# A helical minibinder against a Burkholderia PAAR protein

The binder covers a patch of strands and loops on a PAAR domain-containing protein from the Burkholderia cepacia complex. This surface mixes aromatic and aliphatic side chains with glycines and charged residues.

Target sequence: MTTFYAVVAGDPLDSGGYVLDGGNGGTIAGDDGTRRRIAFVGQWAWCSTCESVGTIEAAPGAPANGPMRDFAHAGRIQALSNDWVRCRCERAPRIVSRYGRKWKIEAPGCDTGYTDASRGCVIRL

Starting binder, 87 residues: DFDEDFKDVKDSESYKALMDFQDKYGDFDPDKNKDLAEELKKILKDLLKDVKKIKDPKKRRRNLKMLKGMARMVSNELKEEIRKLLQ

Backbone model:
Amino acid sequence: MTTFYAVVAGDPLDSGGYVLDGGNGGTIAGDDGTRRRIAFVGQWAWCSTCESVGTIEAAPGAPANGPMRDFAHAGRIQALSNDWVRCRCERAPRIVSRYGRKWKIEAPGCDTGYTDASRGCVIRL
Amino acid sequence: DFDEDFKDVKDSESYKALMDFQDKYGDFDPDKNKDLAEELKKILKDLLKDVKKIKDPKKRRRNLKMLKGMARMVSNELKEEIRKLLQ
Repeated sequence: MTTFYAVVAGDPLDSGGYVLDGGNGGTIAGDDGTRRRIAFVGQWAWCSTCESVGTIEAAPGAPANGPMRDFAHAGRIQALSNDWVRCRCERAPRIVSRYGRKWKIEAPGCDTGYTDASRGCVIRL
Repeated sequence: DFDEDFKDVKDSESYKALMDFQDKYGDFDPDKNKDLAEELKKILKDLLKDVKKIKDPKKRRRNLKMLKGMARMVSNELKEEIRKLLQ
């Protein structure tokens, strides 16, 4: 079981940059009470390393359905922590949940990274 | 910082139009939907006018880079216009 957190506008990428302001699919209050828009797969993020706007993709080892993933907006599933951003970087950066961490699920899945292939999580291509 | 980077433009009509466009059409394929690509180009041109008015040069530069990234998706001409402003 792995913990997956909600992603909101402003959450950083591990490459630098952040999730851009999304649509009107709802907001989550952070620890300080500030509400930020919930992010969804297909929405935009800015990567400061390659200086490009990319789209959020569900990570290959992350749940494709179930809690939070089934919360859809405009035909898109909700983004989770460690989801990928398809920008110009050769290795897609991962989203680091920072501001919506009160909303989380535990689900079968992998972390977003490839661990050492010897005993790592299997990710379908 | 997301909040700080967009503080000066978040109330503009062009920013609101961009957010509405992204909410409704954000995952469109620009190669398959030229009408939506043209609509986004027009929104970005209007937003560029507002970004140019940002007083803080560092904040203006970050916003220009992000606009260039968006423009790359729909208009090489607009992307190049913004690149020249960044020189």

All structures and binding outcomes here come from computer prediction, and none is measured in an assay. Each variant is compared with the reference, the best design so far, and its mutations are kept only if it becomes the new reference. Mutations always belong to the binder.

## Phe2Tyr and Met66Phe

In helix 1, Phe2 lies against target Ala9, Gly10, Tyr18, Leu20 and Asp21. In helix 4, Met66 touches target Tyr18 and Trp46. In a word, the prediction is better, and this variant becomes the reference.

Tyr2 hydrogen-bonds to the backbone of target Asp21, while Phe66 meets target Leu20, Trp46 and Val53. Both the hydroxyl and the broader hydrophobic side chain could help, but this variant cannot separate them.

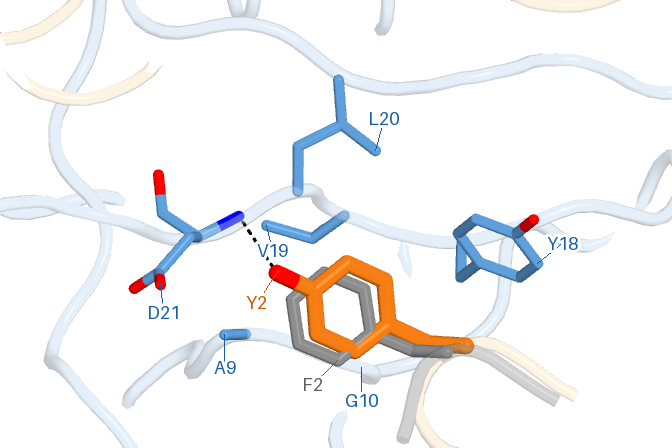
Phe2Tyr beside target Tyr18, Leu20 and Asp21, with the old side chain gray, the new one orange and target residues blue. Here and below, any dashes link polar atoms that lie close in one sampled model; the discussion ignores those that don't recur across predictions.

## Met70His

Met70, in helix 4, rests against target Trp44 and Val53. Predicted affinity relative to the reference falls sharply.

His70 touches the same residues, but binder Asp5, Phe6 and Leu18 lose contacts. A rigid, polar ring probably suits this hydrophobic spot less than flexible methionine does.

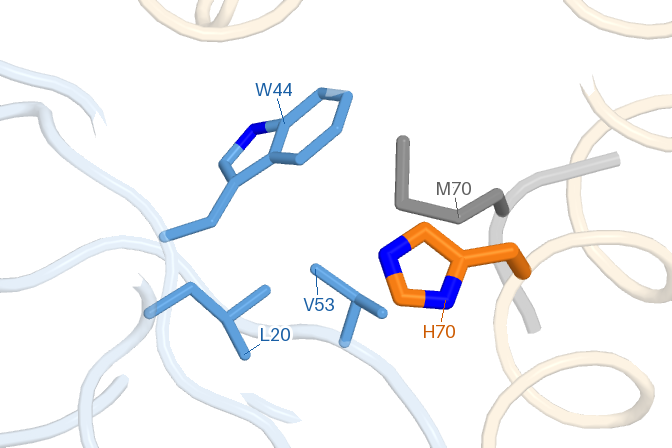
Met70His near target Leu20, Trp44 and Val53.

## Asp3Leu

Asp3, in helix 1, forms a salt bridge with target Arg36. Leucine here likely disfavors complex formation.

Leu3 still touches the arginine but cannot pair with its charge, which may explain the decline.

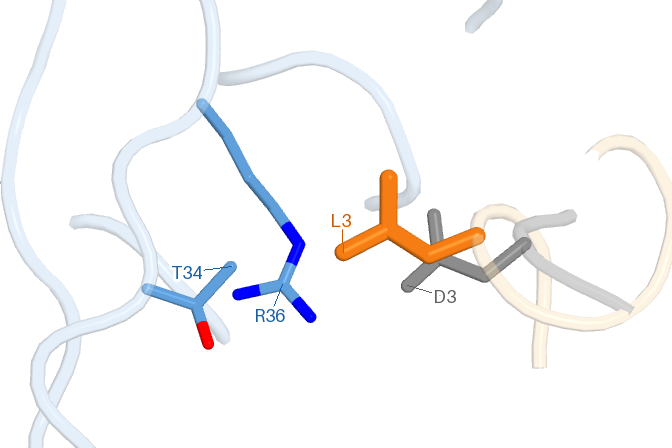
Asp3Leu near target Thr34 and Arg36.

## Asp23Ser

Asp23, in helix 2, touches target Gly23 and hydrogen-bonds to target Asn24 and His73, while its backbone bonds to target Arg76. The computed verdict, in a word, is neutral, so the reference stays.

Ser23 only grazes this region. The aspartate's hydrogen bonds apparently bring little net benefit, perhaps because forming them means shedding water.

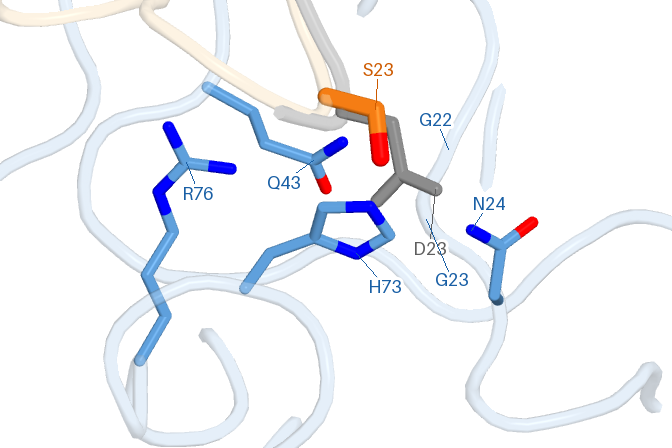
Asp23Ser among target Asn24, Gln43, His73 and Arg76.

## Phe66Gln

Phe66 sits against target Leu20, Trp46 and Val53. With glutamine, modelled affinity drops steeply.

The model cannot place this binder reliably, so new contacts are unknown. A polar amide is presumably a poor partner for these nonpolar side chains.

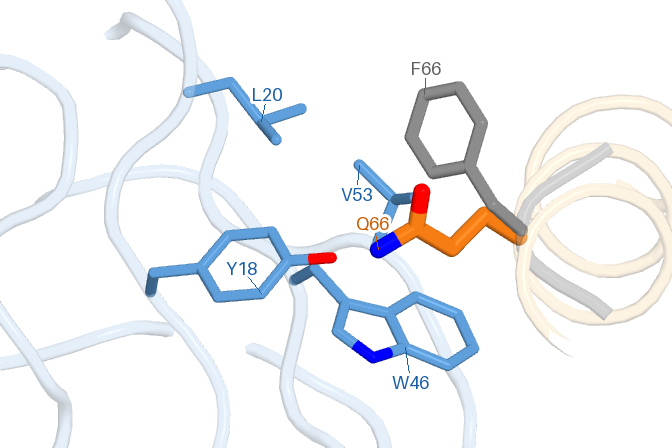
Phe66Gln overlaid on the reference pose, near target Leu20, Trp46 and Val53.

## Tyr2Phe and Asp23Lys

Tyr2 bonds to the backbone of target Asp21, and Asp23 to target Asn24 and His73. Together, these mutations are predicted to disfavor complex formation.

Phe2 lacks the hydroxyl for that backbone bond. Lys23 touches target His73 but brings positive charge close to target Arg37. Either could be responsible.

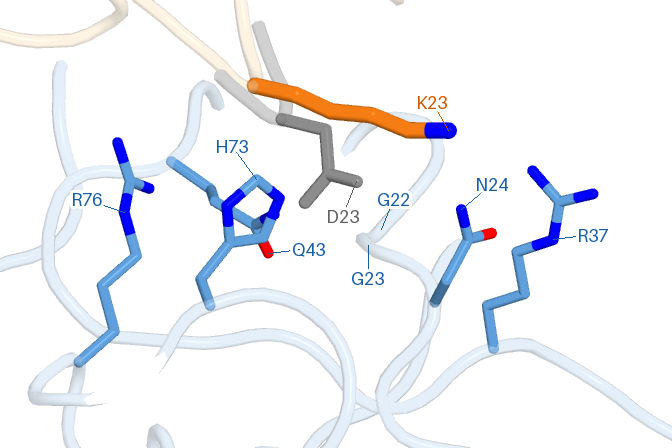
Asp23Lys near target Arg37, His73 and Arg76.

## Asp3Ser

This mutation again replaces the salt-bridge partner of target Arg36. Summed up in a word, the prediction is worse.

Ser3 makes no lasting contact, and binder Tyr2 and Phe6 lose touch with target Leu20. Since both leucine and serine fall short, the negative charge probably helps position helix 1.

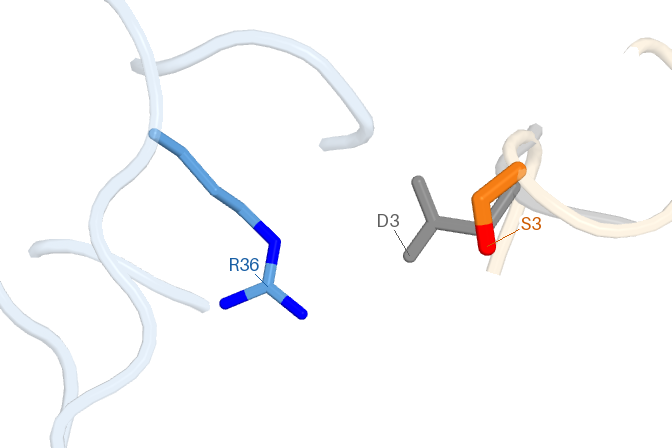
Asp3Ser beside target Arg36.

## Tyr2Phe and Arg72Phe

Tyr2 bonds to the backbone of target Asp21, while Arg72, in helix 4, lies against target Arg88 despite their like charges. Predicted affinity for this variant falls.

Phe72 keeps that contact without the repulsion, but Phe2 loses its hydrogen bond and binder Lys65 loses some packing. Both variants containing Tyr2Phe decline, which suggests the hydroxyl matters, though neither isolates it.

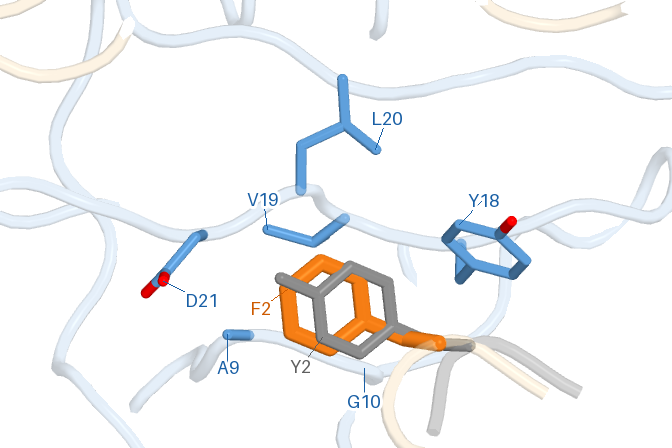
Tyr2Phe near target Tyr18, Leu20 and Asp21.

## Tyr2Val and Phe66Gln

Tyr2 covers target Gly10, Tyr18 and Leu20, and Phe66 meets target Leu20, Trp46 and Val53. The pair likely disfavors complex formation strongly.

No dependable pose emerges. Phe66Gln alone does the same, so this says little about valine.

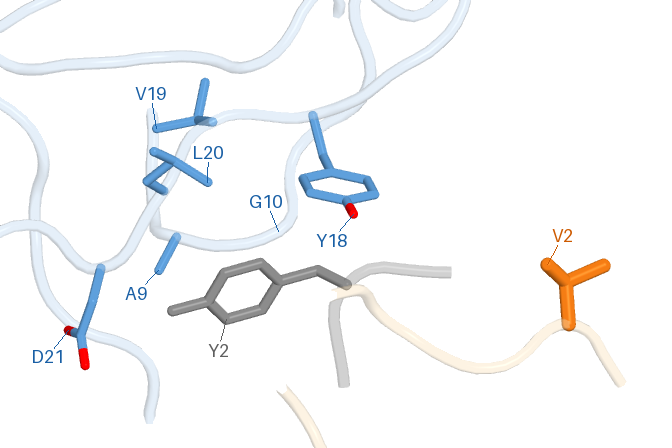
Tyr2Val overlaid on the reference pose, near target Tyr18, Leu20 and Asp21.

## Asp23Glu and Met70Lys

Asp23 bonds to target Asn24 and His73, and Met70 touches target Trp44 and Val53. In short, the prediction is far worse.

The binder's placement becomes uncertain. A charge at hydrophobic position 70 is the natural suspect, given the histidine result, but the longer Glu23 may contribute.

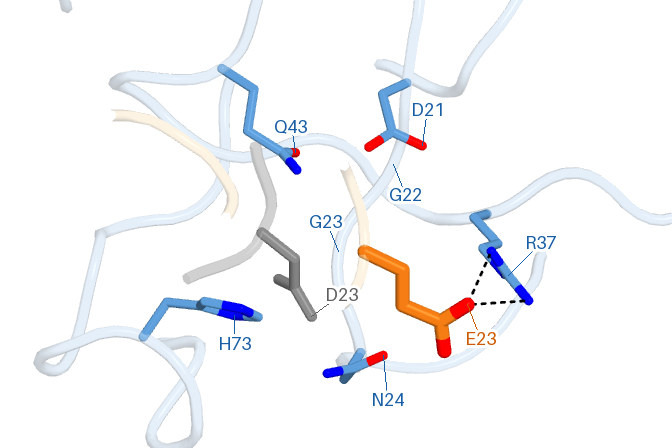
Asp23Glu near target Asn24, Arg37 and His73.

## Gln22Tyr

Gln22, in helix 2, hydrogen-bonds to the backbones of target Asp21 and Trp44 and lies against target Gln43 and Trp44. With tyrosine, computed affinity falls a long way.

Tyr22 keeps the packing but loses the hydrogen bonds, and binder Leu40 parts from target Trp44. The site seems to need an amide, which can both donate and accept bonds.

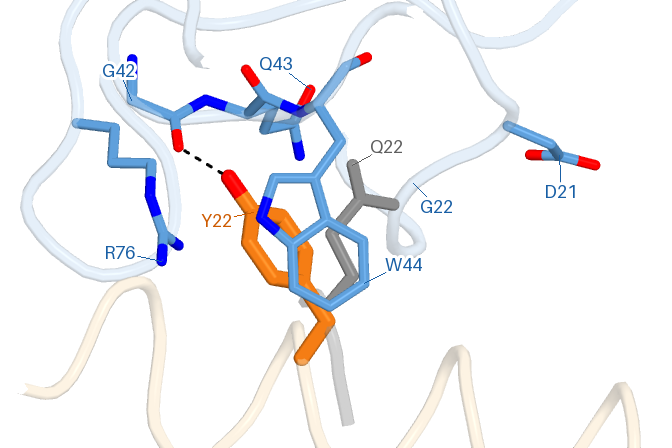
Gln22Tyr near target Asp21, Gln43 and Trp44.

## Gly26Ala

Gly26, in the loop after helix 2, makes a backbone hydrogen bond to target Trp44. Alanine is predicted to favor complex formation, and this variant becomes the reference.

Ala26 keeps the bond and also presses against the tryptophan. Its methyl group probably fills a small gap and may steady the loop.

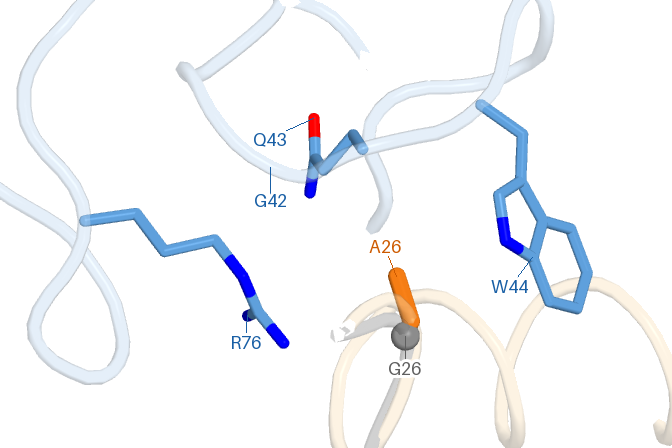
Gly26Ala near target Gln43, Trp44 and Arg76.

## Gln22Asn

Gln22 still bridges the backbones of target Asp21 and Trp44. My one-word summary of this prediction is better, and Asn22 joins the reference.

The shorter amide keeps both bonds. Binder Ala26 now reaches target Gln43, and binder Lys24 takes over the backbone bond to target Arg76 from Asp23. Shortening may let this segment settle more snugly.

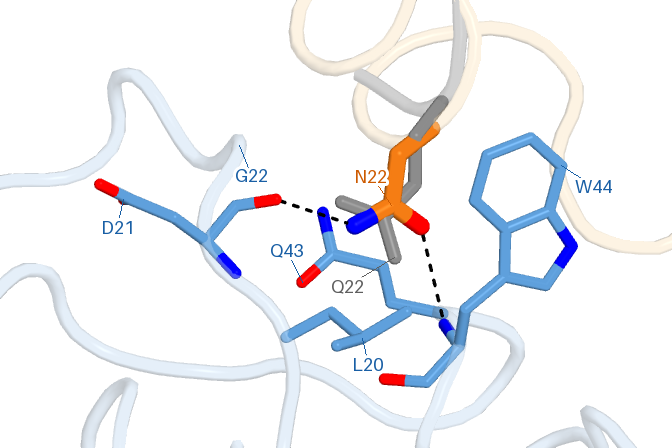
Gln22Asn near target Asp21, Gln43 and Trp44.

## Asp23Ala

Asp23 now touches target Gly22 and Gly23 and bonds to target Asn24, Gln43 and His73. With alanine, predicted affinity rises, giving a new reference.

Ala23 rests against target Gly22 and regains the backbone bond to target Arg76, while binder Lys24 meets target His73. As serine suggested, the aspartate seems dispensable. Alanine may do better because it favors helices and is easily buried, although the reference has changed since serine was tried.

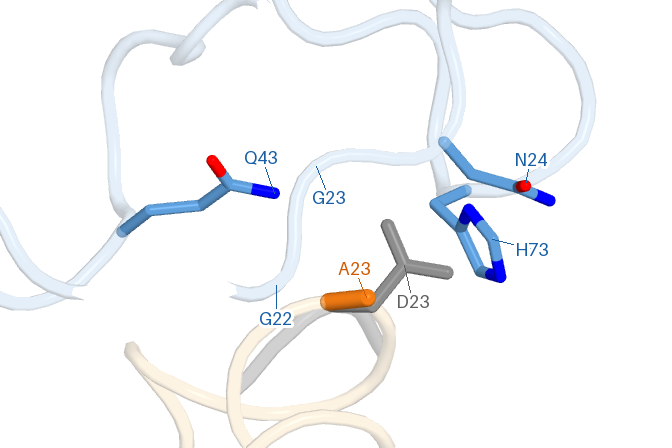
Asp23Ala near target Gly22, Asn24 and His73.

## Phe66Met

This reversion replaces the ring lying against target Leu20, Trp46 and Val53. It likely disfavors complex formation by a wide margin.

Met66 touches target Tyr18 and Trp46 instead, and binder Tyr2 loses its bond to target Asp21. Tested alone, the reversion supports a major role for Phe66, probably because the ring fills this patch better.

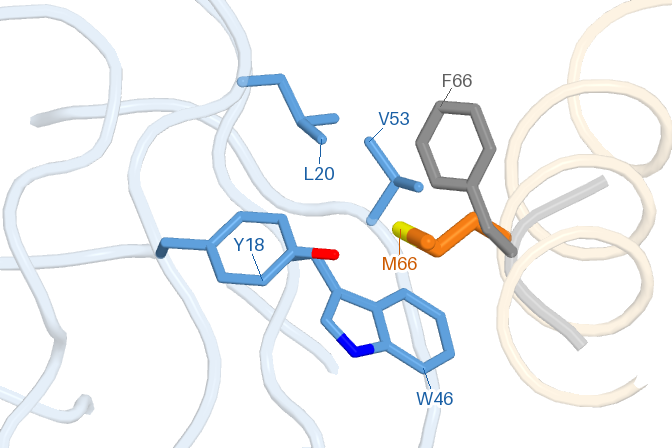
Phe66Met among target Tyr18, Leu20, Trp46 and Val53.

## Leu40Tyr

Leu40, in helix 3, touches target Trp44. Put briefly, the modelled result is far worse.

The model finds no trustworthy arrangement for the complex. Tyrosine may be too bulky among the binder residues crowding this tryptophan.

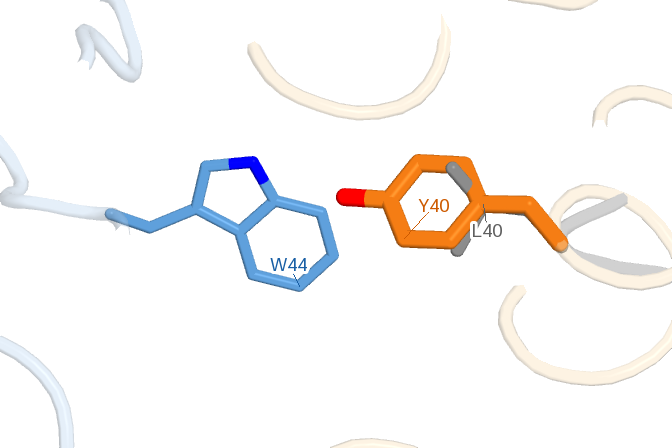
Leu40Tyr overlaid on the reference pose, beside target Trp44.

## Gly69Thr

Gly69, in helix 4, just brushes target Trp46, Glu51 and Val53. With threonine, expected affinity falls.

Thr69 touches target Trp46, Ser52 and Val53 and bonds to the backbone of that valine. However, binder Lys65 loses target Trp46 and binder Arg72 loses target Arg88. The branched side chain may wedge the helix away, so added contacts need not help.

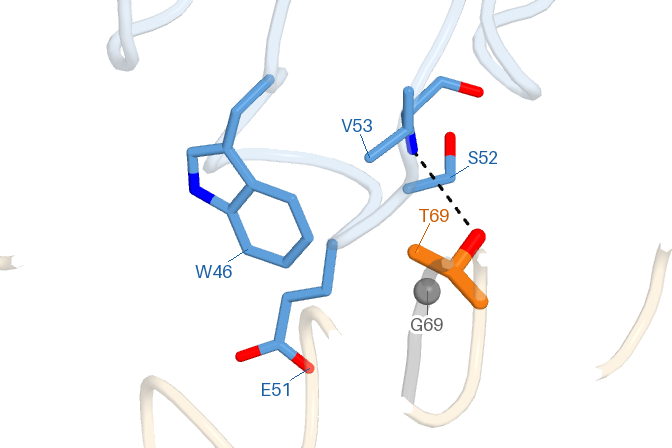
Gly69Thr near target Trp46, Ser52 and Val53.

## Arg72Asp

Arg72 lies against the like-charged target Arg88. Reversing its charge likely leaves complex formation about unchanged, and the reference stays.

Asp72 forms a salt bridge with that arginine. The contacts do not explain why this brings no clear gain.

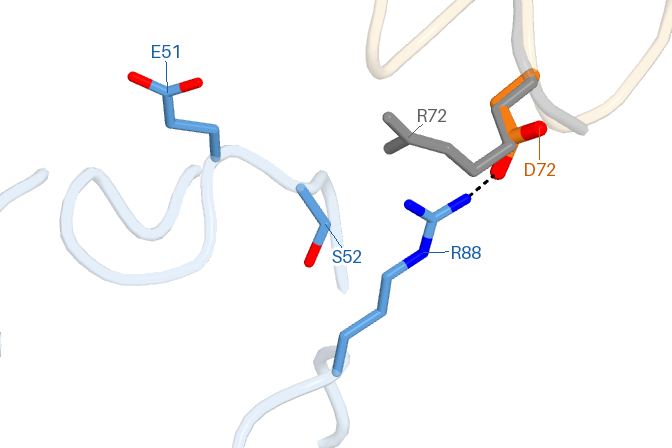
Arg72Asp near target Glu51, Ser52 and Arg88.

## Lys65Ile

Lys65, in helix 4, touches target Trp46 and forms a salt bridge with target Glu51. In a word, the prediction is neutral, so lysine stays.

Ile65 touches both residues without the salt bridge, and binder Phe66 loses target Val53. Nonpolar contact here may be worth about as much as the charge pair.

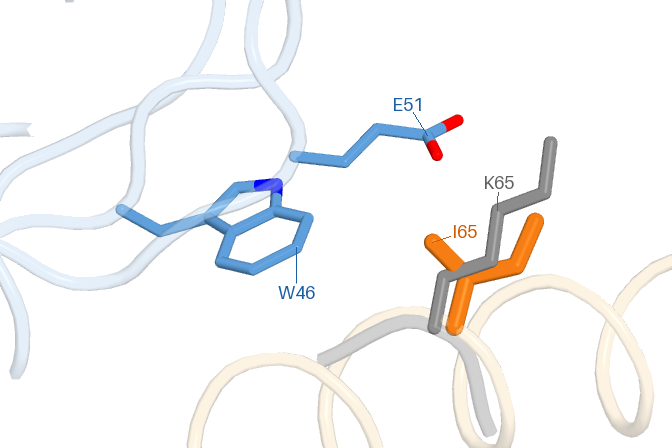
Lys65Ile beside target Trp46 and Glu51.

## The resulting design

The best design carries Phe2Tyr, Gln22Asn, Asp23Ala, Gly26Ala and Met66Phe. It is predicted to bind far better than the start, with a confidently modelled interface.

Final binder: DYDEDFKDVKDSESYKALMDFNAKYADFDPDKNKDLAEELKKILKDLLKDVKKIKDPKKRRRNLKFLKGMARMVSNELKEEIRKLLQ

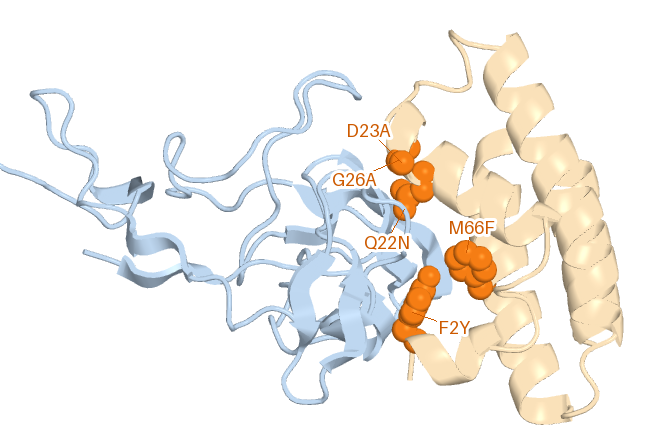
The final complex, with the target pale blue, the binder pale orange and side chains that differ from the start as orange spheres.

## What this target wants from a binder

The predictions favor hydrophobic cover around target Leu20, Trp44, Trp46 and Val53, supplied by binder Phe66, Met70 and Leu40. They argue against methionine or glutamine at binder position 66, histidine or probably lysine at 70, and tyrosine at 40.

Binder helix 2 and its loop do best with compact residues: Asn22 to bridge the backbones of target Asp21 and Trp44, Ala23 against target Gly22, and Ala26 against target Trp44. In helix 1, the predictions favor Asp3 opposite target Arg36 and, less certainly, Tyr2 bonding to the backbone of target Asp21.

Salt bridges from binder positions 65 and 72 appear optional. Extra bulk deserves caution where the surfaces fit closely, as the predictions prefer an amide to a ring at binder position 22 and glycine to threonine at 69.